# Design review: a minibinder for a cyanobacterial GAF domain

Target, from a GAF domain-containing protein of Cyanophyceae: MSDTGLKQVLSRLSQNLVRDNIVQEVSRSLRNYLGVDRVVLYYFYQQWEGQVTFEALSAPEYSLFGSKGPDDCFNGEYAALYQAGRVSAIEDIETAEIAECHRDFLRKLRVRANLVVPVLPPRGLWGLLVAHHCEQARSWSQEDIEQMQQGARKLAEAESIMTVS

Starting binder, 64 residues: GFDRDDVALIAIKAYQILESQDENITEADLDKLLERAEEIAEEYGFDDDDDALVDHLIDFFKSQ

The two are predicted to dock like this:
């Protein structure tokens, strides 16, 4: 897909997401429930390439809107894991057993704790629902994980997410 | 020239910041932000300072 065509797709998707009441309600409710700084929707326009297309924030300085990824140290195995339902829960990026390149990527995004679940509409992996706590470590309870997964299932049925090609 | 899709994404960023701040912002206000961002880009030029345009759009909303 050309850069011009991709920008158009992302612009239209982002507009559709902010107008979608399900997206707004799930994201706001999760950020409030978890007490975190960011809840973002990370859309994959290719298997290993995506962008933040929606965010709910505790403060403006945490915005990542438009940030690209995935992290360069990810490979096809990680997308396959998320397609299969992987949950990634990192309580503290500074102590986690993760690759240094991934730690550096998360530091650049101002992430201290990270909870990631896939958004899986019928067509396959649309992207990721991600919660970030930016200033402090944060443990993720089983209930936190279940609430994120429930939110992701609701998002997978949202019209703005189901209609994106 | 400016890229209309880049300008639209900046307006969306401003909208999401305002929504996150519990402003009483509506879908009609998103339309106004989108239109205002294009007006600035057409009339004054867009110099790729995304943060400045976002701040201007936030100020525009609050001044209404």
């Amino acid at each position: 897909m050309s850069d011009t065509g991709l920008k158009q797709v992302l612009s239209r998707l982002s507009q559709n997401l902010v107008r979608d009441n399900i997206v707004q309600e799930v994201s706001r409710s999760l950020r409030n429930y978890l007490g975190v700084d960011r809840v973002v929707l990370y859309y994959f326009y290719q298997q290993w390439e995506g962008q933040v297309t929606f965010e709910a924030l505790s403060a403006p300085e945490y915005s990542l809107f438009g940030s690209k990824g995935p992290d360069d140290c990810f490979n096809g195995e990680y997308a396959a894991l998320y397609q299969a339902g992987r949950v990634s829960a990192i309580e503290d990026i500074e102590t986690a057993e993760i690759a240094e390149c991934h730690r550096d990527f998360l530091r650049k995004l101002r992430v201290r704790a990270n909870l990631v679940v896939p958004v899986l509409p019928p067509r396959g992996l649309w992207g990721l629902l991600v919660a970030h706590h930016c200033e402090q470590a944060r443990s993720w309870s089983q209930e936190d994980i279940e609430q994120m997964q429930q939110g992701a299932r609701k998002l997978a049925e949202a019209e703005s997410i189901m209609t994106v090609s | 020239g400016f890229d209309r899709d880049d300008v639209a994404l900046i307006a969306i960023k401003a909208y999401q910041i305002l929504e996150s701040q519990d402003e009483n912002i509506t879908e009609a206000d998103l339309d106004k932000l989108l239109e205002r961002a294009e007006e600035i880009a057409e009339e004054y030029g867009f110099d790729d300072d995304d943060d400045a345009l976002v701040d201007h759009l936030i100020d525009f909303f609050k001044s209404q």

The site centered on a helical stretch of the target from K7 to R19 and a neighboring patch including F54, E55, L57, P60 and F65. Binder helix 1 spanned both, while helix 2 met target Q15 and R19. All structures and binding changes here came from a computer model's assessment of predicted interfaces, and none was measured. Each candidate was made from, and compared with, the incumbent, the best design up to that point.

## 1. D5F

Binder D5, early in helix 1, lay against target K7, Q8 and S11. Once D5F was made, the binder was predicted to grip the target more loosely, so the starting design stayed. The phenylalanine reached target T4 and kept K7 and Q8, but left S11. Removing an acid beside a lysine may have cost more than the ring repaid.

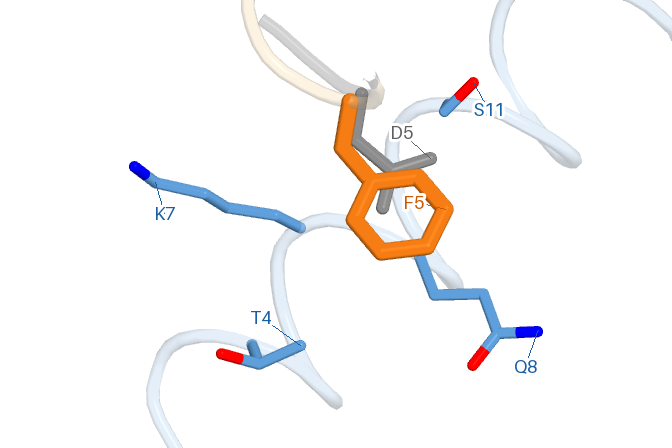
D5F beside target T4, K7, Q8 and S11, with the old side chain gray, the new one orange and target residues blue. Here and below, any dashes link polar atoms that lie close in one sampled model; only those that persist from model to model count as bonds in the text.

## 2. D5F and A8E

D5F returned alongside an edit to binder A8, one turn along, which only grazed target S11 and Q15. The computed verdict was beneficial, and this candidate became the incumbent. E8 hydrogen-bonded to target S11, F5 sat as in candidate 1, and binder L9 gained contact with target L10. Since D5F alone had hurt, A8E appeared responsible, probably by giving the serine hydroxyl an acceptor.

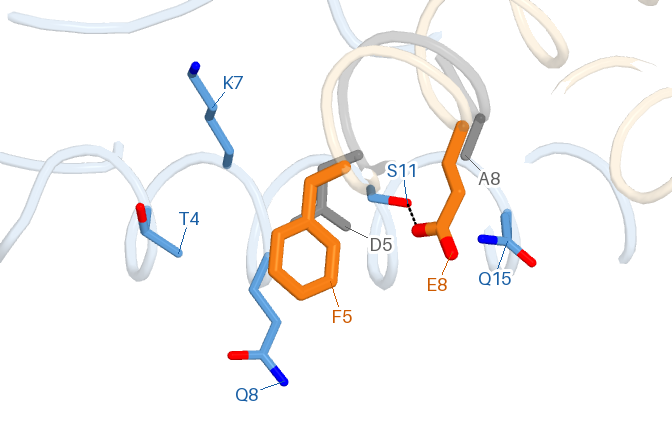
D5F and A8E with target T4, K7, Q8, S11 and Q15.

## 3. D3N, F5S and S20V

Binder D3, in the opening loop, formed a salt bridge with target K7. In helix 1, F5 touched target T4, K7 and Q8, and S20 touched L57. Our calculations indicated that the edits were together neutral toward complex formation, and none was kept. N3 lost the bridge and S5 retained only target K7, while V20 added target A59 and P60. That extra nonpolar contact may have offset the losses.

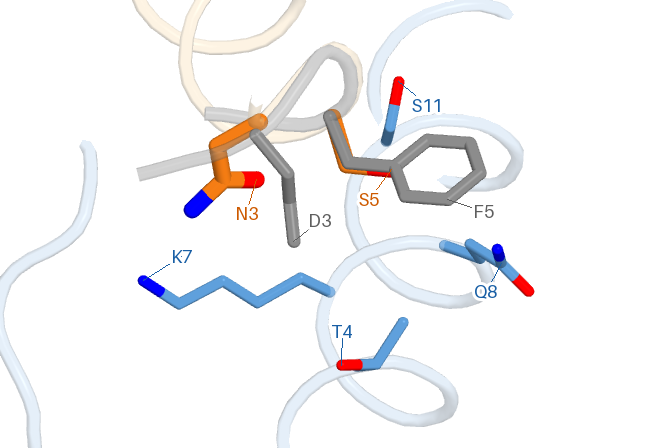
F5S and D3N near target T4, K7, Q8 and S11.

## 4. F5L, I12V and D31E

Binder F5 covered target T4, K7 and Q8; I12, midway along helix 1, met S14, Q15 and F65; and D31, in helix 2, bridged to R19. The predicted binding call was a loss, so the incumbent stood. V12 and E31 kept their partners, but L5 merely brushed target F65 and G66. Binder Q16 gained target F54, binder E19 hydrogen-bonded to target Q24, and binder S20 left target L57. No single edit could be blamed.

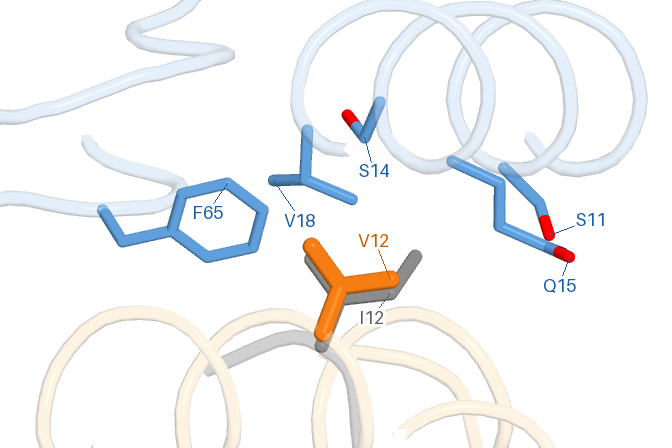
I12V among target S11, S14, Q15, V18 and F65.

## 5. G1Y, L30A and L34K

The binder's terminal G1 lightly touched target K7. In helix 2, L30 rested on target R19, and L34 skimmed Q15 and R19. As a result of these edits, much predicted affinity was lost, and they were dropped. The model could not place the binder reliably, leaving no contacts to interpret. Removing two leucines might have destabilized helix 2, or the lysine might have repelled target R19.

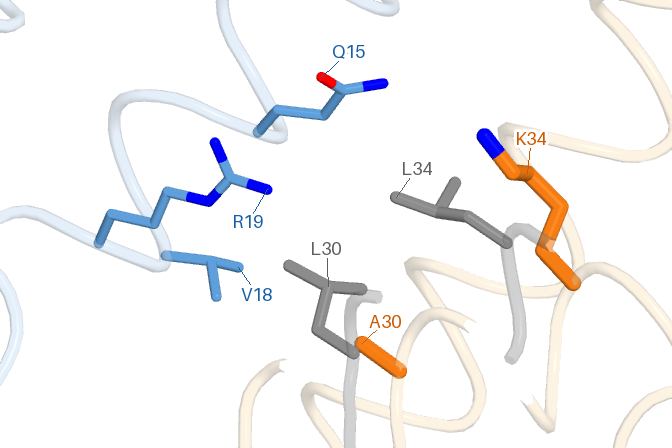
L34K and L30A near target Q15, V18 and R19.

## 6. E27D and L30R

Binder E27 and L30, both in helix 2, leaned on target R19. With both edits made, the binder was expected to hold the target far more loosely, and the incumbent remained. D27 had no lasting target contact, while R30 put its positive charge close to target R19, making repulsion a likely cause. Binder Q16 also gained target F54, and binder L9 lost target L10.

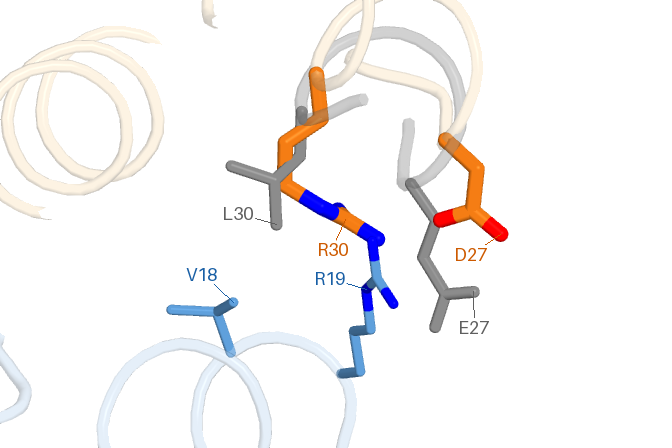
L30R and E27D beside target V18 and R19.

## 7. E27D

This candidate shortened binder E27, which lay against target R19, and changed nothing else. The modelled effect was inconsequential, and the edit was not adopted. D27 still touched target R19, and binder Q16 added contact with target E55. This pointed to L30R as the main problem in candidate 6.

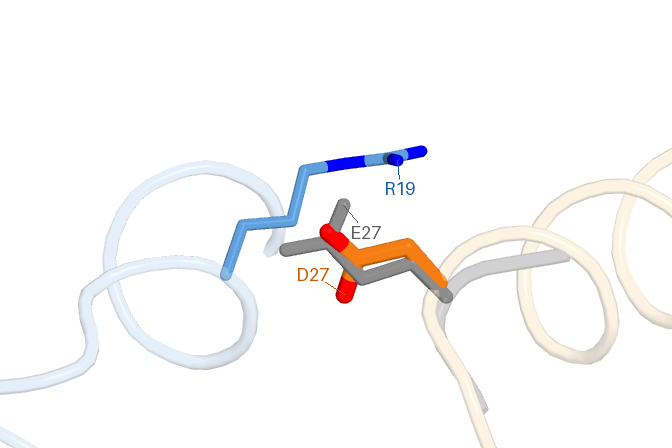
E27D next to target R19.

## 8. D6S

Binder D6, near the start of helix 1, nestled against target K7 and formed a salt bridge with it. Our calculations indicated that D6S disfavored complex formation, so D6 stayed. The serine made no persistent target contact, and binder F5 and L9 lost target T4 and L10, respectively. The charge pair probably helped anchor this end of the helix.

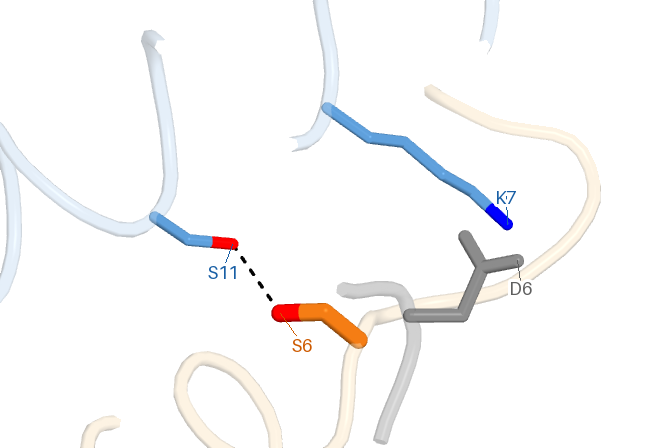
D6S near target K7 and S11.

## 9. F5L

Binder F5, lying across target T4, K7 and Q8, became leucine on its own. The computed binding call was a loss, and F5 was retained. L5 held no consistent contact with the target, and binder L9 lost target L10. The branched side chain seemed a poorer match for this surface than the flat ring, and it may have contributed to the decline in candidate 4.

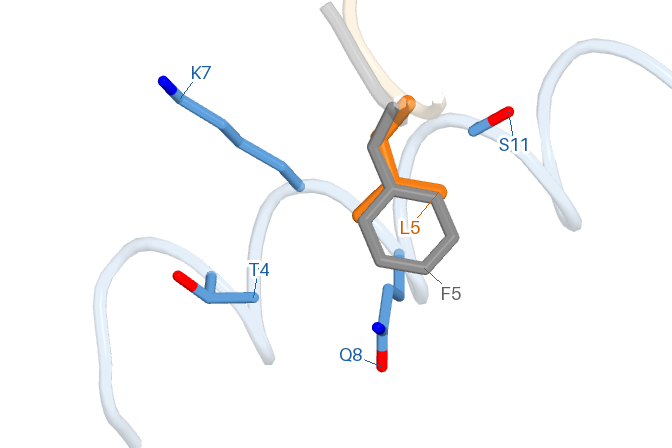
F5L with target T4, K7, Q8 and S11.

## 10. E19Q

Binder E19, late in helix 1, formed a salt bridge with target R28. As a result of E19Q, predicted affinity was gained, and this candidate became the incumbent. Q19 gave up the bridge and hydrogen-bonded to target Q24. Binder Q16 picked up target E55, while binder L9 lost target L10. A neutral amide can both donate and accept hydrogen bonds and costs less to strip of water than a carboxylate, which may explain the result.

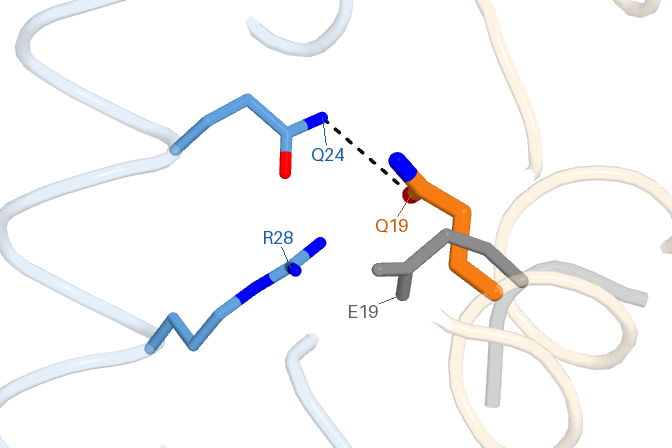
E19Q with target Q24 and R28.

## 11. G45D, D50E and L53F

Binder G45 sat in a loop, and D50 and L53 in helix 3, all without regular target contact. Once the three edits were made, the binder was predicted to grip more tightly, and all were carried into the new incumbent. The replacements did not engage the target either, so contacts did not explain the gain. An effect on the binder's own fold was possible, but no edit could be credited individually.

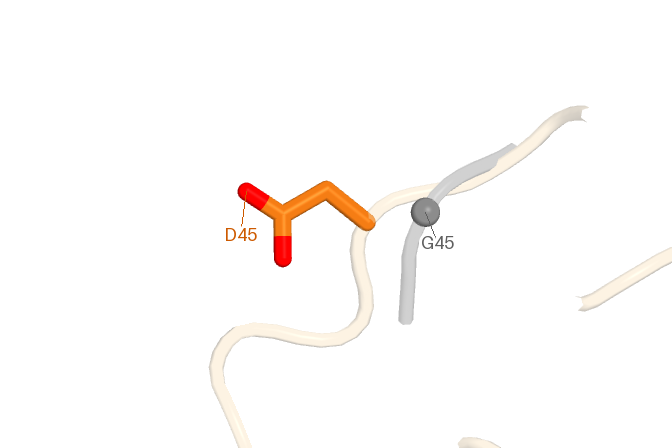
G45D, with no target residue close enough to be drawn.

## 12. E27D and L34F

In this incumbent, binder E27 both touched target R19 and formed a salt bridge with it, while L34, further along helix 2, grazed target Q15 and R19. The computed verdict on the pair was inconsequential, and neither was kept. D27 only brushed target V18 and R19, whereas F34 settled against Q15. The two effects may have cancelled, or both may have been small.

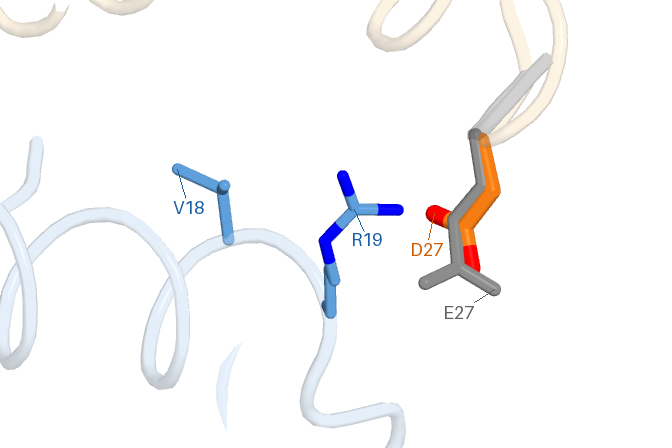
E27D near target V18 and R19.

## 13. G1N and L34F

Binder G1 now had no stable target contact, and L34 still skimmed target Q15 and R19. Our calculations indicated that these edits were neutral toward complex formation, leaving the incumbent in place. N1 found no partner, and F34 again met target Q15. The added ring contact apparently counted for little.

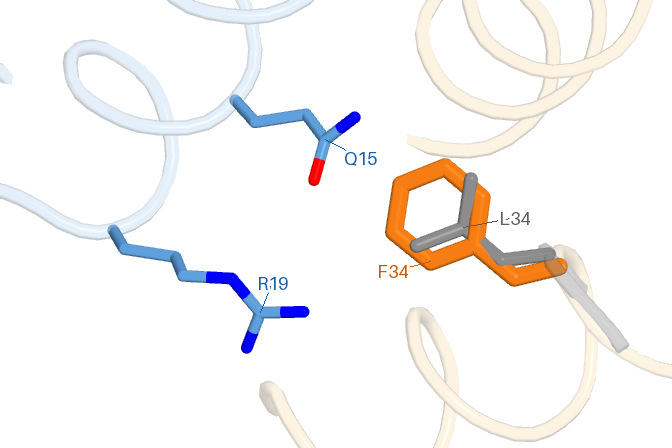
L34F beside target Q15 and R19.

## 14. F60Y

Binder F60, in helix 3, had no sustained contact with the target. The predicted binding call for F60Y was no change, so F60 remained. The tyrosine also stayed clear of the interface, as might be expected from adding only a hydroxyl at a remote position.

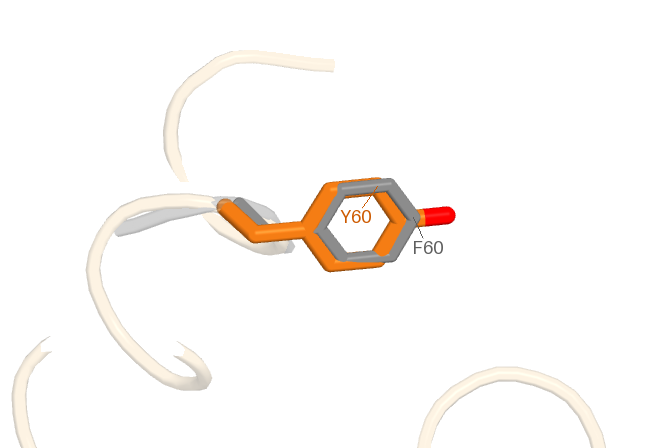
F60Y, with no target residue near enough to appear.

## 15. E27W

Binder E27, with its salt bridge to target R19, gave way to a large neutral aromatic. As a result, predicted affinity fell, and the edit was rejected. W27 lay against target R19 without a bridge, and binder L9 regained target L10. Because aspartate had been tolerated without a bridge, the likelier causes were excess bulk or the loss of negative charge near the arginine.

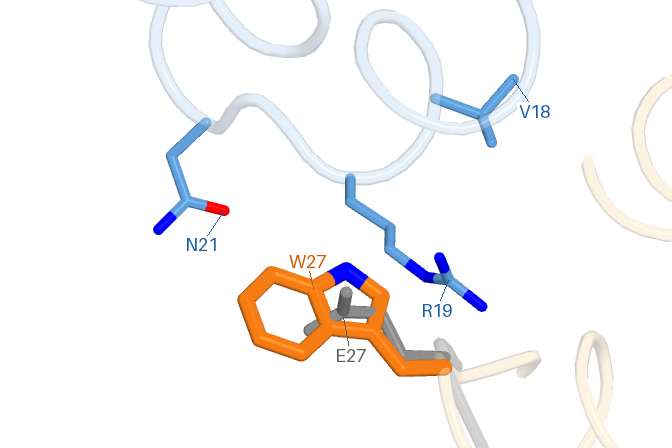
E27W with target V18, R19 and N21.

## 16. E27D

The same bridging glutamate, binder E27, was shortened alone in the current incumbent. With E27D made, the binder was expected to grip about as tightly, and E27 stayed. D27 touched target R19 but formed no salt bridge, supporting the inference that a nearby acid sufficed.

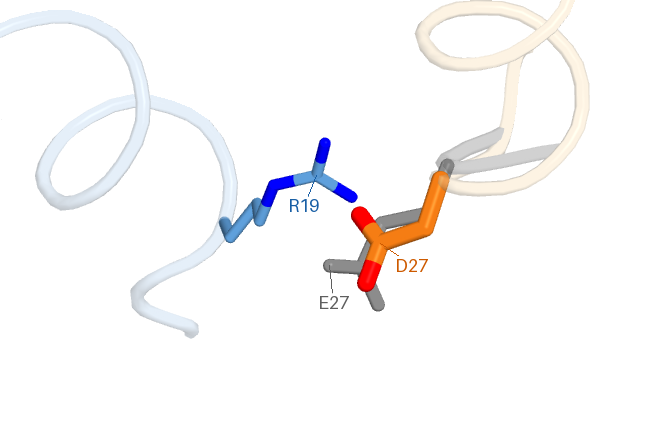
E27D alongside target R19.

## 17. L9Y, Q16M and I17Q

These edits all fell in helix 1. Binder L9 met target S11 and F65, and I17 met P60 and S63. Binder Q16 touched target V18, E55 and F65 and hydrogen-bonded to the E55 backbone. The modelled verdict was detrimental, and the incumbent held.

Y9 left target S11, lying against F65 and G66 and hydrogen-bonding to the F65 backbone. M16 added target F54 but lost the hydrogen bond, Q17 kept its partners, and binder S20 gained target A59. The lost backbone bond, or a polar group against the proline, might have outweighed the additions, though neither was tested alone.

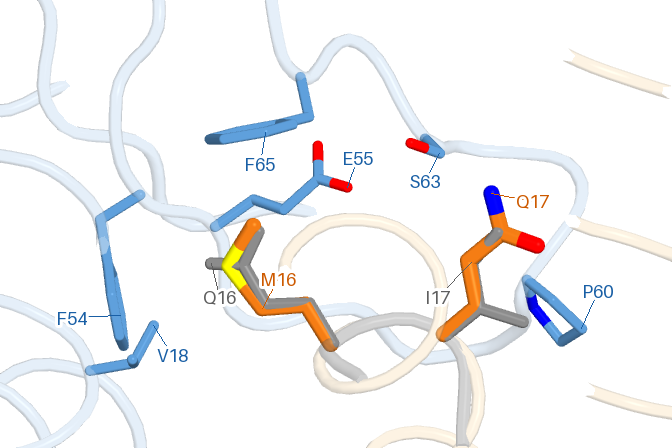
Q16M and I17Q with target V18, F54, E55, P60, S63 and F65.

## 18. L34F and F60Y

Binder L34 lightly touched target Q15 and R19, while F60 lay outside the interface. Our calculations indicated that the combination neither favored nor disfavored complex formation, so it was set aside. F34 rested on target Q15 and Y60 found no target partner, consistent with their earlier showings.

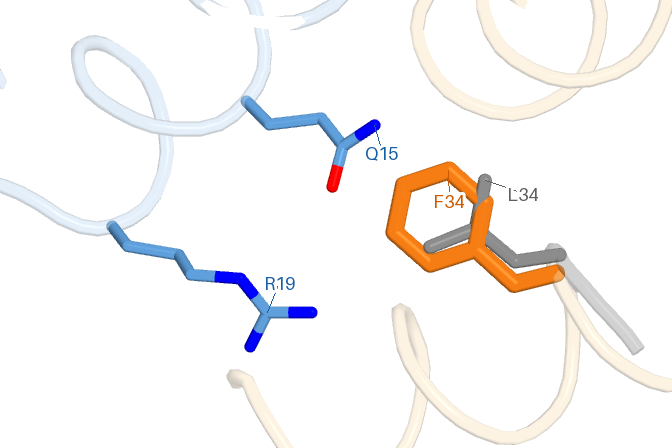
L34F near target Q15 and R19.

## 19. F5L

Binder F5 now covered target T4, K7, Q8 and S11. The computed binding call for F5L was a loss, and the incumbent was unchanged. L5 kept only target K7 and Q8, and binder D6 lost its close packing with target K7. As in candidate 9, leucine seemed unable to replace the ring's coverage.

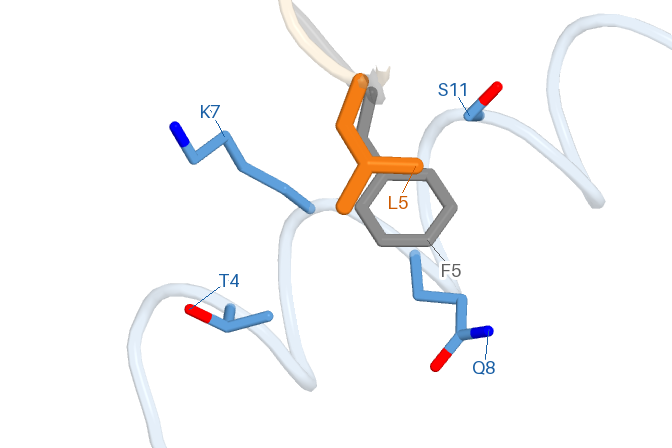
F5L beside target T4, K7, Q8 and S11.

## The final design

Candidate 11 was the best overall, carrying D5F, A8E, E19Q, G45D, D50E and L53F. It was predicted to bind far better than the starting design, with a confidently modelled interface.

Final sequence: GFDRFDVELIAIKAYQILQSQDENITEADLDKLLERAEEIAEEYDFDDDEDAFVDHLIDFFKSQ

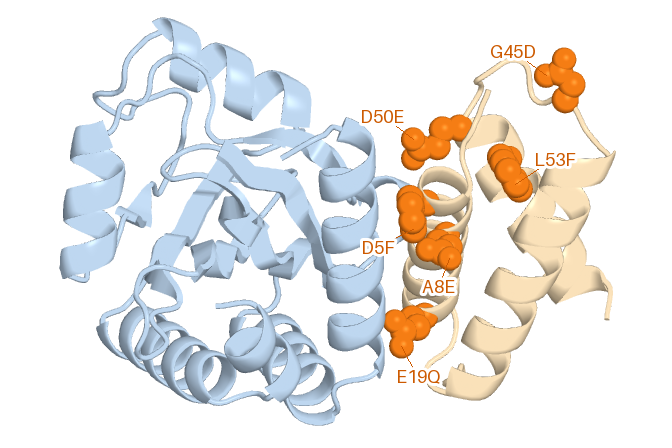
The whole final complex, with the target pale blue, the binder pale orange and side chains that differ from the start as orange spheres.

## What this target wants

The predictions favored acids at the start of helix 1: binder D6 paired with target K7, and E8 hydrogen-bonded to target S11. D3 also bridged to target K7, though it was never edited alone. With E8 present, phenylalanine beat leucine at binder position 5, but the ring was no improvement on aspartate without E8, and serine was tolerated alongside other edits.

The center of the modelled interface used nonpolar binder L9, I12 and I17 against target F65 and P60, with the amide of binder Q16 reaching the target E55 backbone. These were changed only in groups, so their individual roles remained inferences. At binder position 19, the predictions preferred glutamine facing target Q24 to glutamate bridging target R28.

Around target R19, they favored an acidic and nonpolar setting: either acid at binder position 27, leucine at 30 and the retained D31. They argued against tryptophan at 27, removing the acid at 6, and especially placing positive charge beside target R19. Phenylalanine at binder position 34 and tyrosine at 60 offered no predicted benefit, while D45, E50 and F53 were favored as a set despite lying outside the interface.